Mutations in a minibinder designed against a phage-related protein from Bacteroidia

Target sequence: MEKPIEVIFLPLAEKFVESIEPKARKKLFQGIRKTKERLIGDWFSKMKGSDGIFEFRFDESGKFYRLFAFWDTEGETETLIAGTHGIAKKTNKTPKDEIRKAERLKREYFEEKKLGDKGN

Starting binder sequence: MTESEKLAAFFVKEFIEHTKRHNRRVEDALEEFESGKISAAEALEKVLSAIAQMPNVPRTDVKIFELMKRDLEAEAAQ

All structures and binding effects described here are computed predictions, not laboratory measurements.

1. The first design carries T60A and is predicted to bind far worse than the starting binder, which remains the current lead. Thr60, in binder helix 4, packs against Ile8 and Phe9 on a target strand and hydrogen-bonds to the Phe9 backbone. Alanine retains only the Ile8 contact. The threonine hydroxyl probably anchors the helix to this strand, a role a methyl group cannot fill.

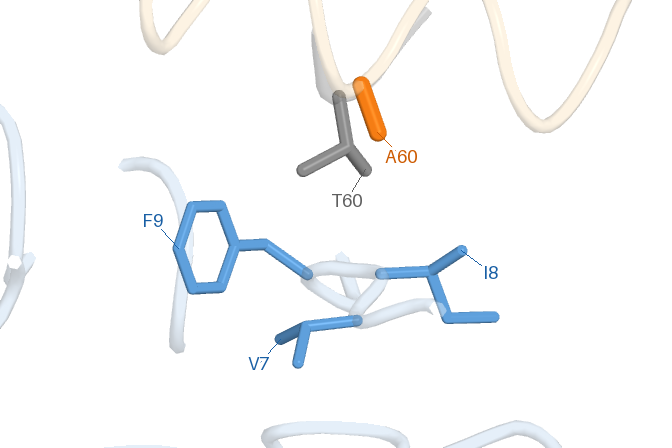
T60A beside target Val7, Ile8 and Phe9, with the old side chain in gray, the new one in orange and target residues in blue. Only one of the repeated predictions is pictured each time, with dashes for its possible hydrogen bonds; a bond that most other predictions lack is treated as absent in the text.

2. Following R25N/V57R, predicted binding is essentially unaltered, and the pair is not kept. In binder helix 2, Asn25 gives up the arginine's salt bridge to target Glu76 and only grazes Thr77. In a binder loop, Arg57 adds a salt bridge to target Glu6 but brings positive charge near Lys36. The gains and losses may cancel, or each may matter little.

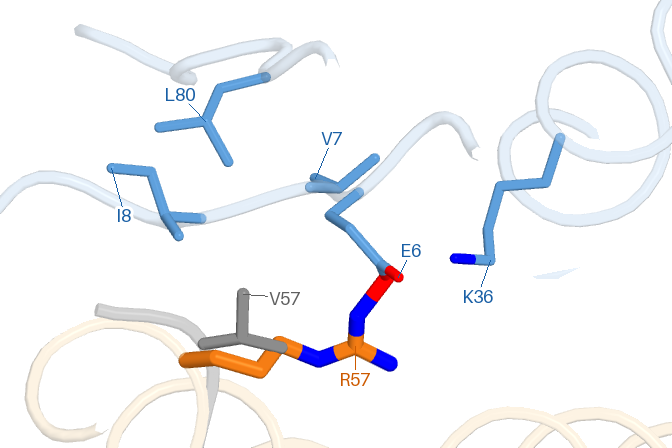
V57R with target Glu6, Val7, Ile8, Lys36 and Leu80.

3. The model indicates that L7F greatly weakens the interface. Leu7, in binder helix 1, lies against Phe29, Gln30 and Arg33 of a target helix. Phenylalanine leaves these residues for target Lys26, and binder Ser4 loses its hydrogen bond to that lysine. The rigid ring appears too bulky for the space that leucine occupies.

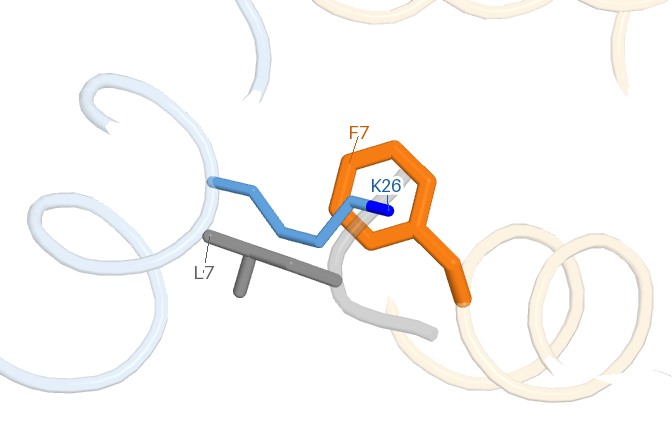
L7F near target Lys26, with the old binder laid onto the new pose.

4. For F10M, the comparison with the current lead predicts worse binding. Phe10, in binder helix 1, covers target Arg33, Lys36 and Glu37, whereas methionine reaches only Arg33. A broad ring probably suits the hydrocarbon stems of these charged residues better than a narrow, flexible chain. A new hydrogen bond from binder Glu3 to target Gln30 does not make up the difference.

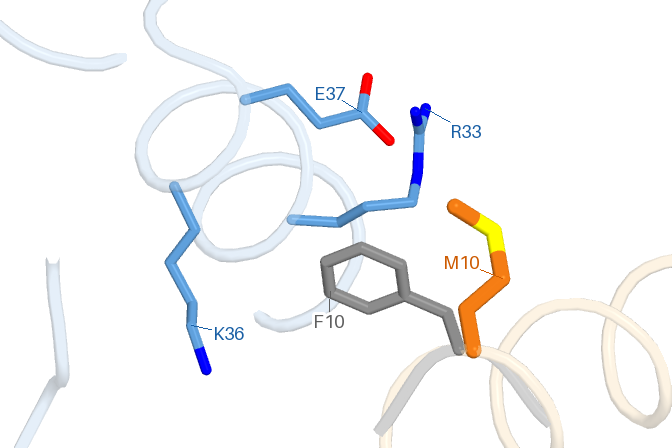
F10M with target Arg33, Lys36 and Glu37.

5. With M68P, affinity is expected to fall sharply. Met68, in binder helix 4, rests on target Phe29. The variant cannot be placed reliably on the target, so its contacts are unknown. Proline lacks a backbone amide hydrogen and probably disrupts the helix, which leaves the value of the methionine contact itself unresolved.

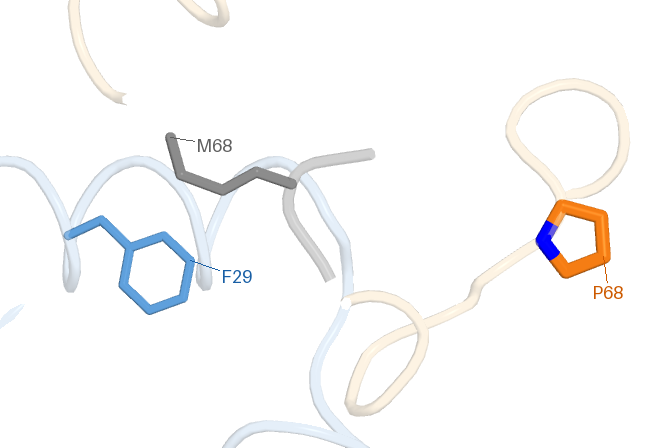
M68P near target Phe29, with the variant laid onto the earlier design's pose.

6. The E3K variant is predicted to bind about as well as the current lead and is not adopted. Glu3, near the start of binder helix 1, only brushes target Lys26 and Gln30, and lysine makes no stable contact. Tolerance of a charge reversal suggests a peripheral position.

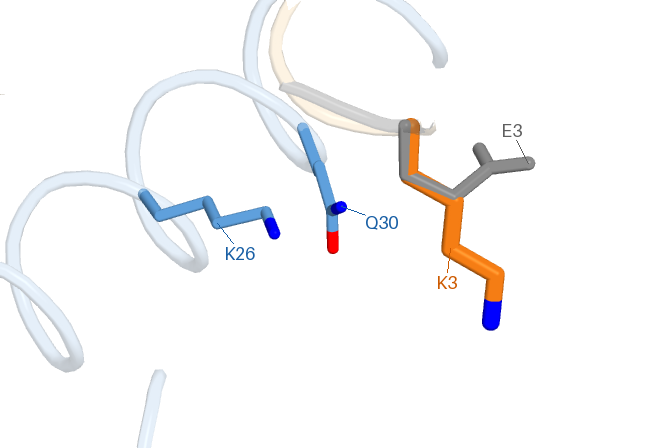
E3K with target Lys26 and Gln30.

7. This design carries F11Y/Q53E and is predicted to outperform the current lead, which it replaces. In binder helix 1, Tyr11 preserves the phenylalanine's packing on target Phe29 and Ile32 and adds hydrogen bonds to the backbone of Phe29 and Arg33. In binder helix 3, Gln53 has little contact with the target, whereas Glu53 packs on Gly75 and Thr77 and hydrogen-bonds to Thr77 and the Glu76 backbone, despite sharing the charge of Glu76. Either mutation could account for the gain.

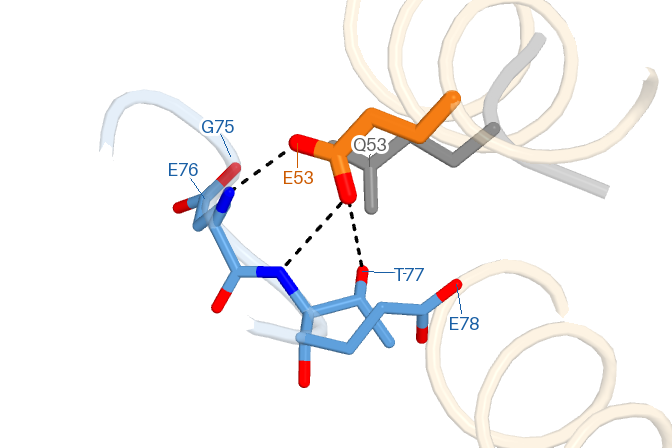
Q53E with target Gly75, Glu76, Thr77 and Glu78.

8. After F10L/E14P, modelled binding is reduced. Binder Leu10 touches only target Arg33, as methionine did. Binder Glu14 packs on target Lys36 and forms a salt bridge with it, while lying near the like-charged Glu6; proline makes no lasting contact and may distort helix 1. Binder Tyr11 also slips off target Ile32. The effects of the two mutations cannot be separated.

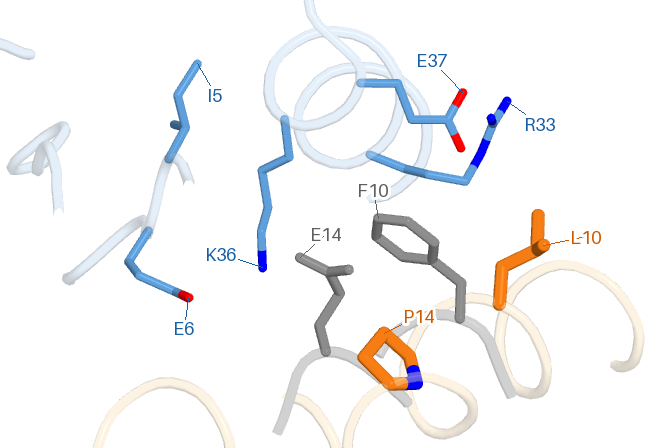
F10L/E14P with target Ile5, Glu6, Arg33, Lys36 and Glu37.

9. According to the model, E3R/S4G leaves the interface about as strong as before, and the current lead stands. Binder Glu3 hydrogen-bonds to target Gln30 in the lead, but arginine scarcely reaches it. Glycine removes the hydrogen bond from binder Ser4 to target Lys26. These polar contacts at the tip of helix 1 seem dispensable, perhaps because water can readily replace them.

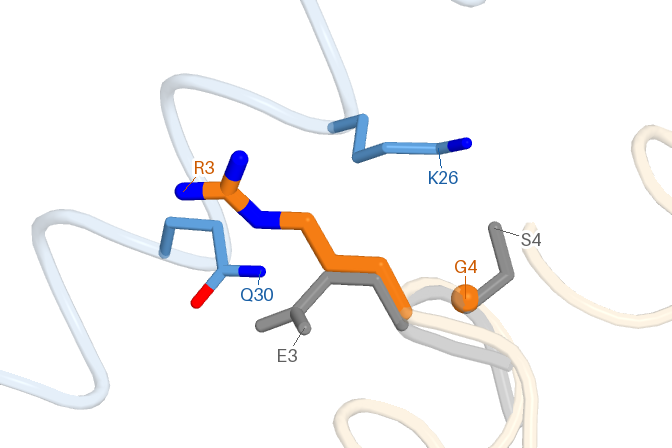
E3R/S4G with target Lys26 and Gln30.

10. Set against the current lead, A74L gives equivalent predicted binding and is not retained. Ala74, late in binder helix 4, has no stable target contact, and leucine just skims target Pro22. The larger side chain probably buries too little surface to matter.

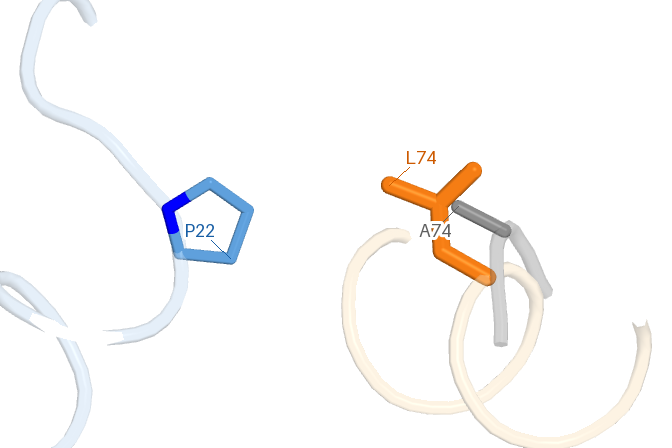
A74L with target Pro22.

11. With Y11N, predicted affinity decreases. Binder Asn11 still touches target Phe29 but loses Ile32, and its hydrogen bonds go to the backbone of Lys26 and Gln30 instead of Phe29 and Arg33. The binder shifts, drawing its Leu7 away from target Phe29 and Arg33. Hydrogen bonding alone seems insufficient here, and the ring's reach and packing probably help hold helix 1 in register.

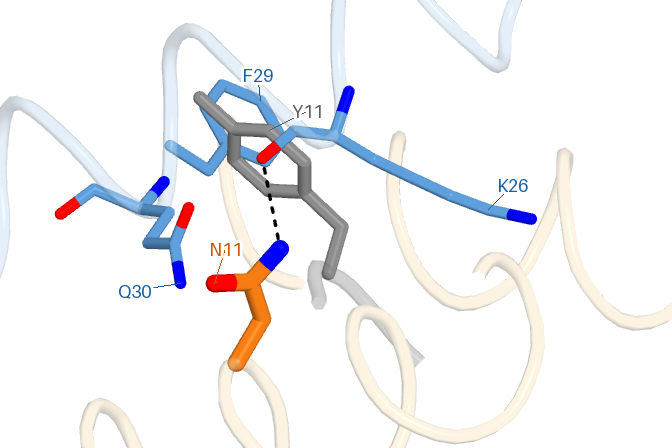
Y11N with target Lys26, Phe29 and Gln30, with the old binder laid onto the new pose.

12. The L7I/E53Y variant binds far worse in the prediction. Binder Ile7 contacts target Lys26 and Gln30 but misses Phe29 and Arg33, possibly because it branches closer to the backbone than leucine. Binder Tyr53 loses the glutamate's hold on target Gly75 to Thr77. The pattern at position 7 resembles L7F, although this design cannot assign the loss to either mutation.

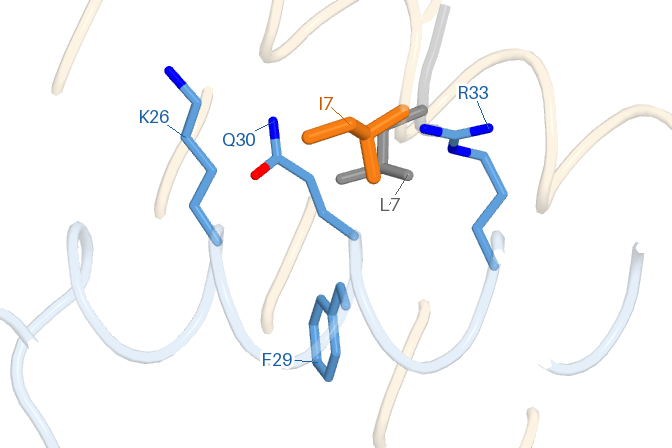
L7I with target Lys26, Phe29, Gln30 and Arg33.

13. The design carrying E53F is predicted to match the current lead and is not carried forward. Binder Phe53 packs only on target Gly75, without the glutamate's hydrogen bonds, and binder Arg25 loses its salt bridge to target Glu76. These contacts therefore seem to contribute little. By inference, F11Y is the likelier source of the gain in design 7, and L7I of the loss in design 12, though neither is tested alone.

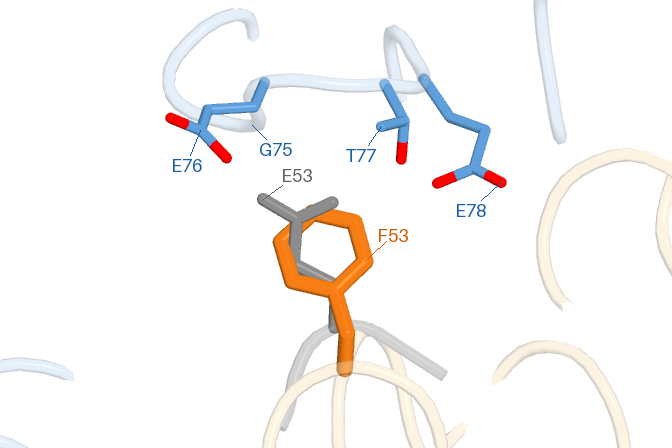
E53F with target Gly75, Glu76, Thr77 and Glu78.

14. Following E14S, computed binding is greatly enhanced, and this design becomes the current lead. Binder Ser14 replaces the salt bridge to target Lys36 with a hydrogen bond and removes the negative charge near target Glu6. Binder His18 now hydrogen-bonds to Glu6 instead of Glu78. Relief of repulsion plausibly outweighs the lost salt bridge. Proline also removes the charge in design 8, but it offers Lys36 no hydrogen bond, suits a helix poorly and is accompanied by F10L.

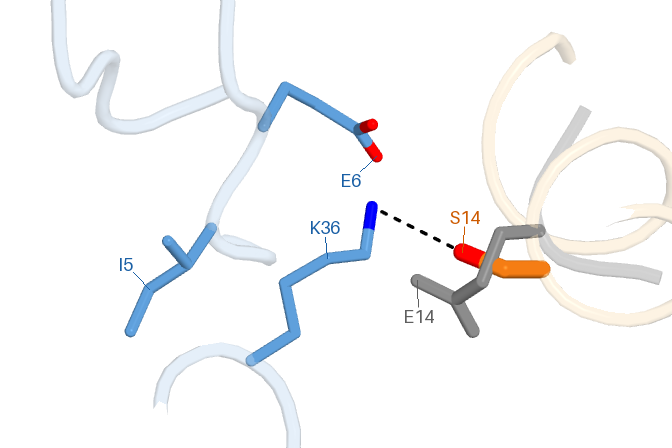
E14S with target Ile5, Glu6 and Lys36.

15. The model indicates that I64Y substantially weakens the interface. Ile64, in binder helix 4, packs against target Phe9 and Phe29. Tyrosine keeps both contacts and adds a hydrogen bond to the target Val7 backbone, but binder His18 loses its contact with target Glu6. The local contacts do not explain so large a drop; the bigger ring may crowd this hydrophobic site.

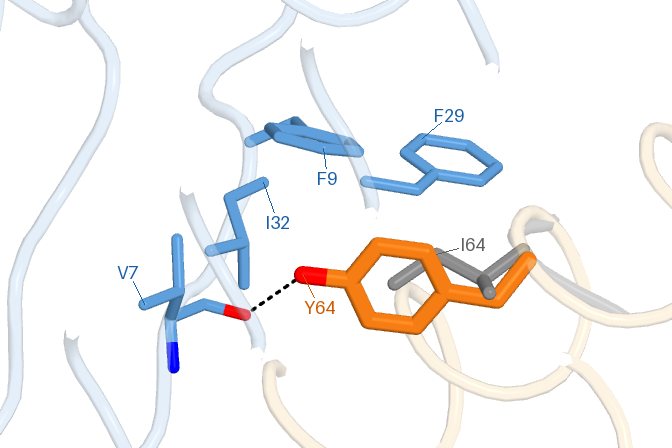
I64Y with target Val7, Phe9, Phe29 and Ile32.

16. For D28N, the predicted result relative to the current lead is far worse binding. Neither aspartate nor asparagine at this position in binder helix 2 makes steady contact with the target. The hydrogen bond from binder His18 to target Glu6 disappears, but the contacts do not show why. An indirect effect on the binder's structure or charge is possible.

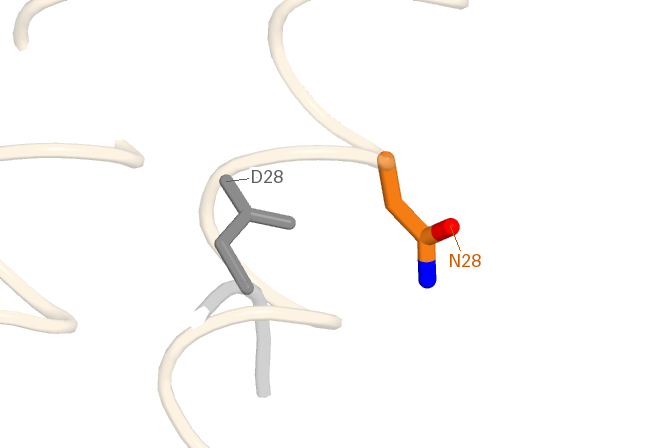
D28N, with the old binder laid onto the new pose and no target residue close enough to be drawn.

17. With L67S, affinity is expected to decrease. Leu67, in binder helix 4, spans target Val17, Glu18 and Arg25, while serine touches only Arg25. Binder His18 also leaves target Glu6, and binder Arg59 loses its salt bridge to target Glu14. A small polar side chain probably leaves this patch of the target poorly covered.

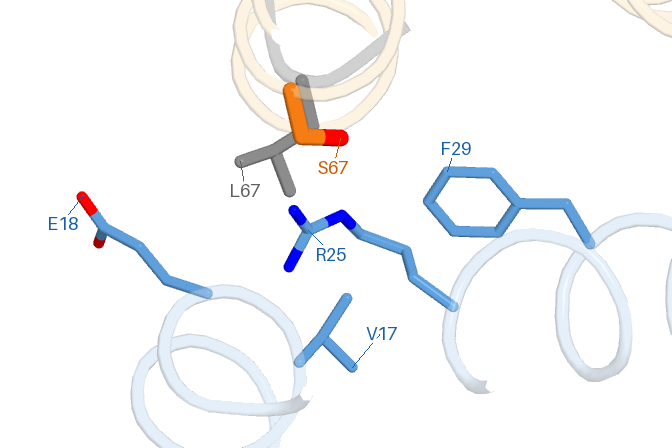
L67S with target Val17, Glu18, Arg25 and Phe29.

The best design overall is design 14, which carries F11Y/E14S/Q53E. It is predicted to bind far better than the starting binder, and its interface is modelled with confidence.

Final binder sequence: MTESEKLAAFYVKSFIEHTKRHNRRVEDALEEFESGKISAAEALEKVLSAIAEMPNVPRTDVKIFELMKRDLEAEAAQ

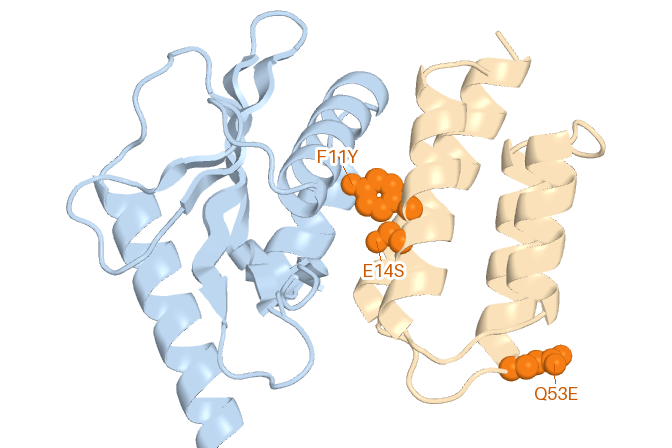
The final complex, with the target in pale blue, the binder in pale orange and side chains that differ from the start as orange spheres.

The predictions favor a binder whose helices 1 and 4 converge on target Phe29. In helix 1, they favor leucine at position 7 against target Phe29, Gln30 and Arg33, and an aromatic ring at 10 across Arg33, Lys36 and Glu37. Position 11 suits tyrosine, which combines packing with hydrogen bonds to the target backbone. Position 14 suits a small, neutral, polar residue that can engage target Lys36 without repelling Glu6.

In helix 4, the predictions favor threonine at 60 for the target Phe9 backbone, isoleucine at 64 against Phe9 and Phe29, and leucine at 67 over Val17, Glu18 and Arg25, with Met68 retained on Phe29. Binder Arg59, Lys63 and Asp71 form salt bridges with target Glu14, Glu18 and Arg25, respectively, but their importance is untested. Binder positions 3, 4, 53 and 74 appear more tolerant.

The predictions disfavor aromatic rings at binder positions 7 and 64, smaller side chains at 60 and 67, loss of the rings at 10 and 11, negative charge at 14, and proline within the contacting helices. They also favor keeping binder Asp28, although its role is unexplained.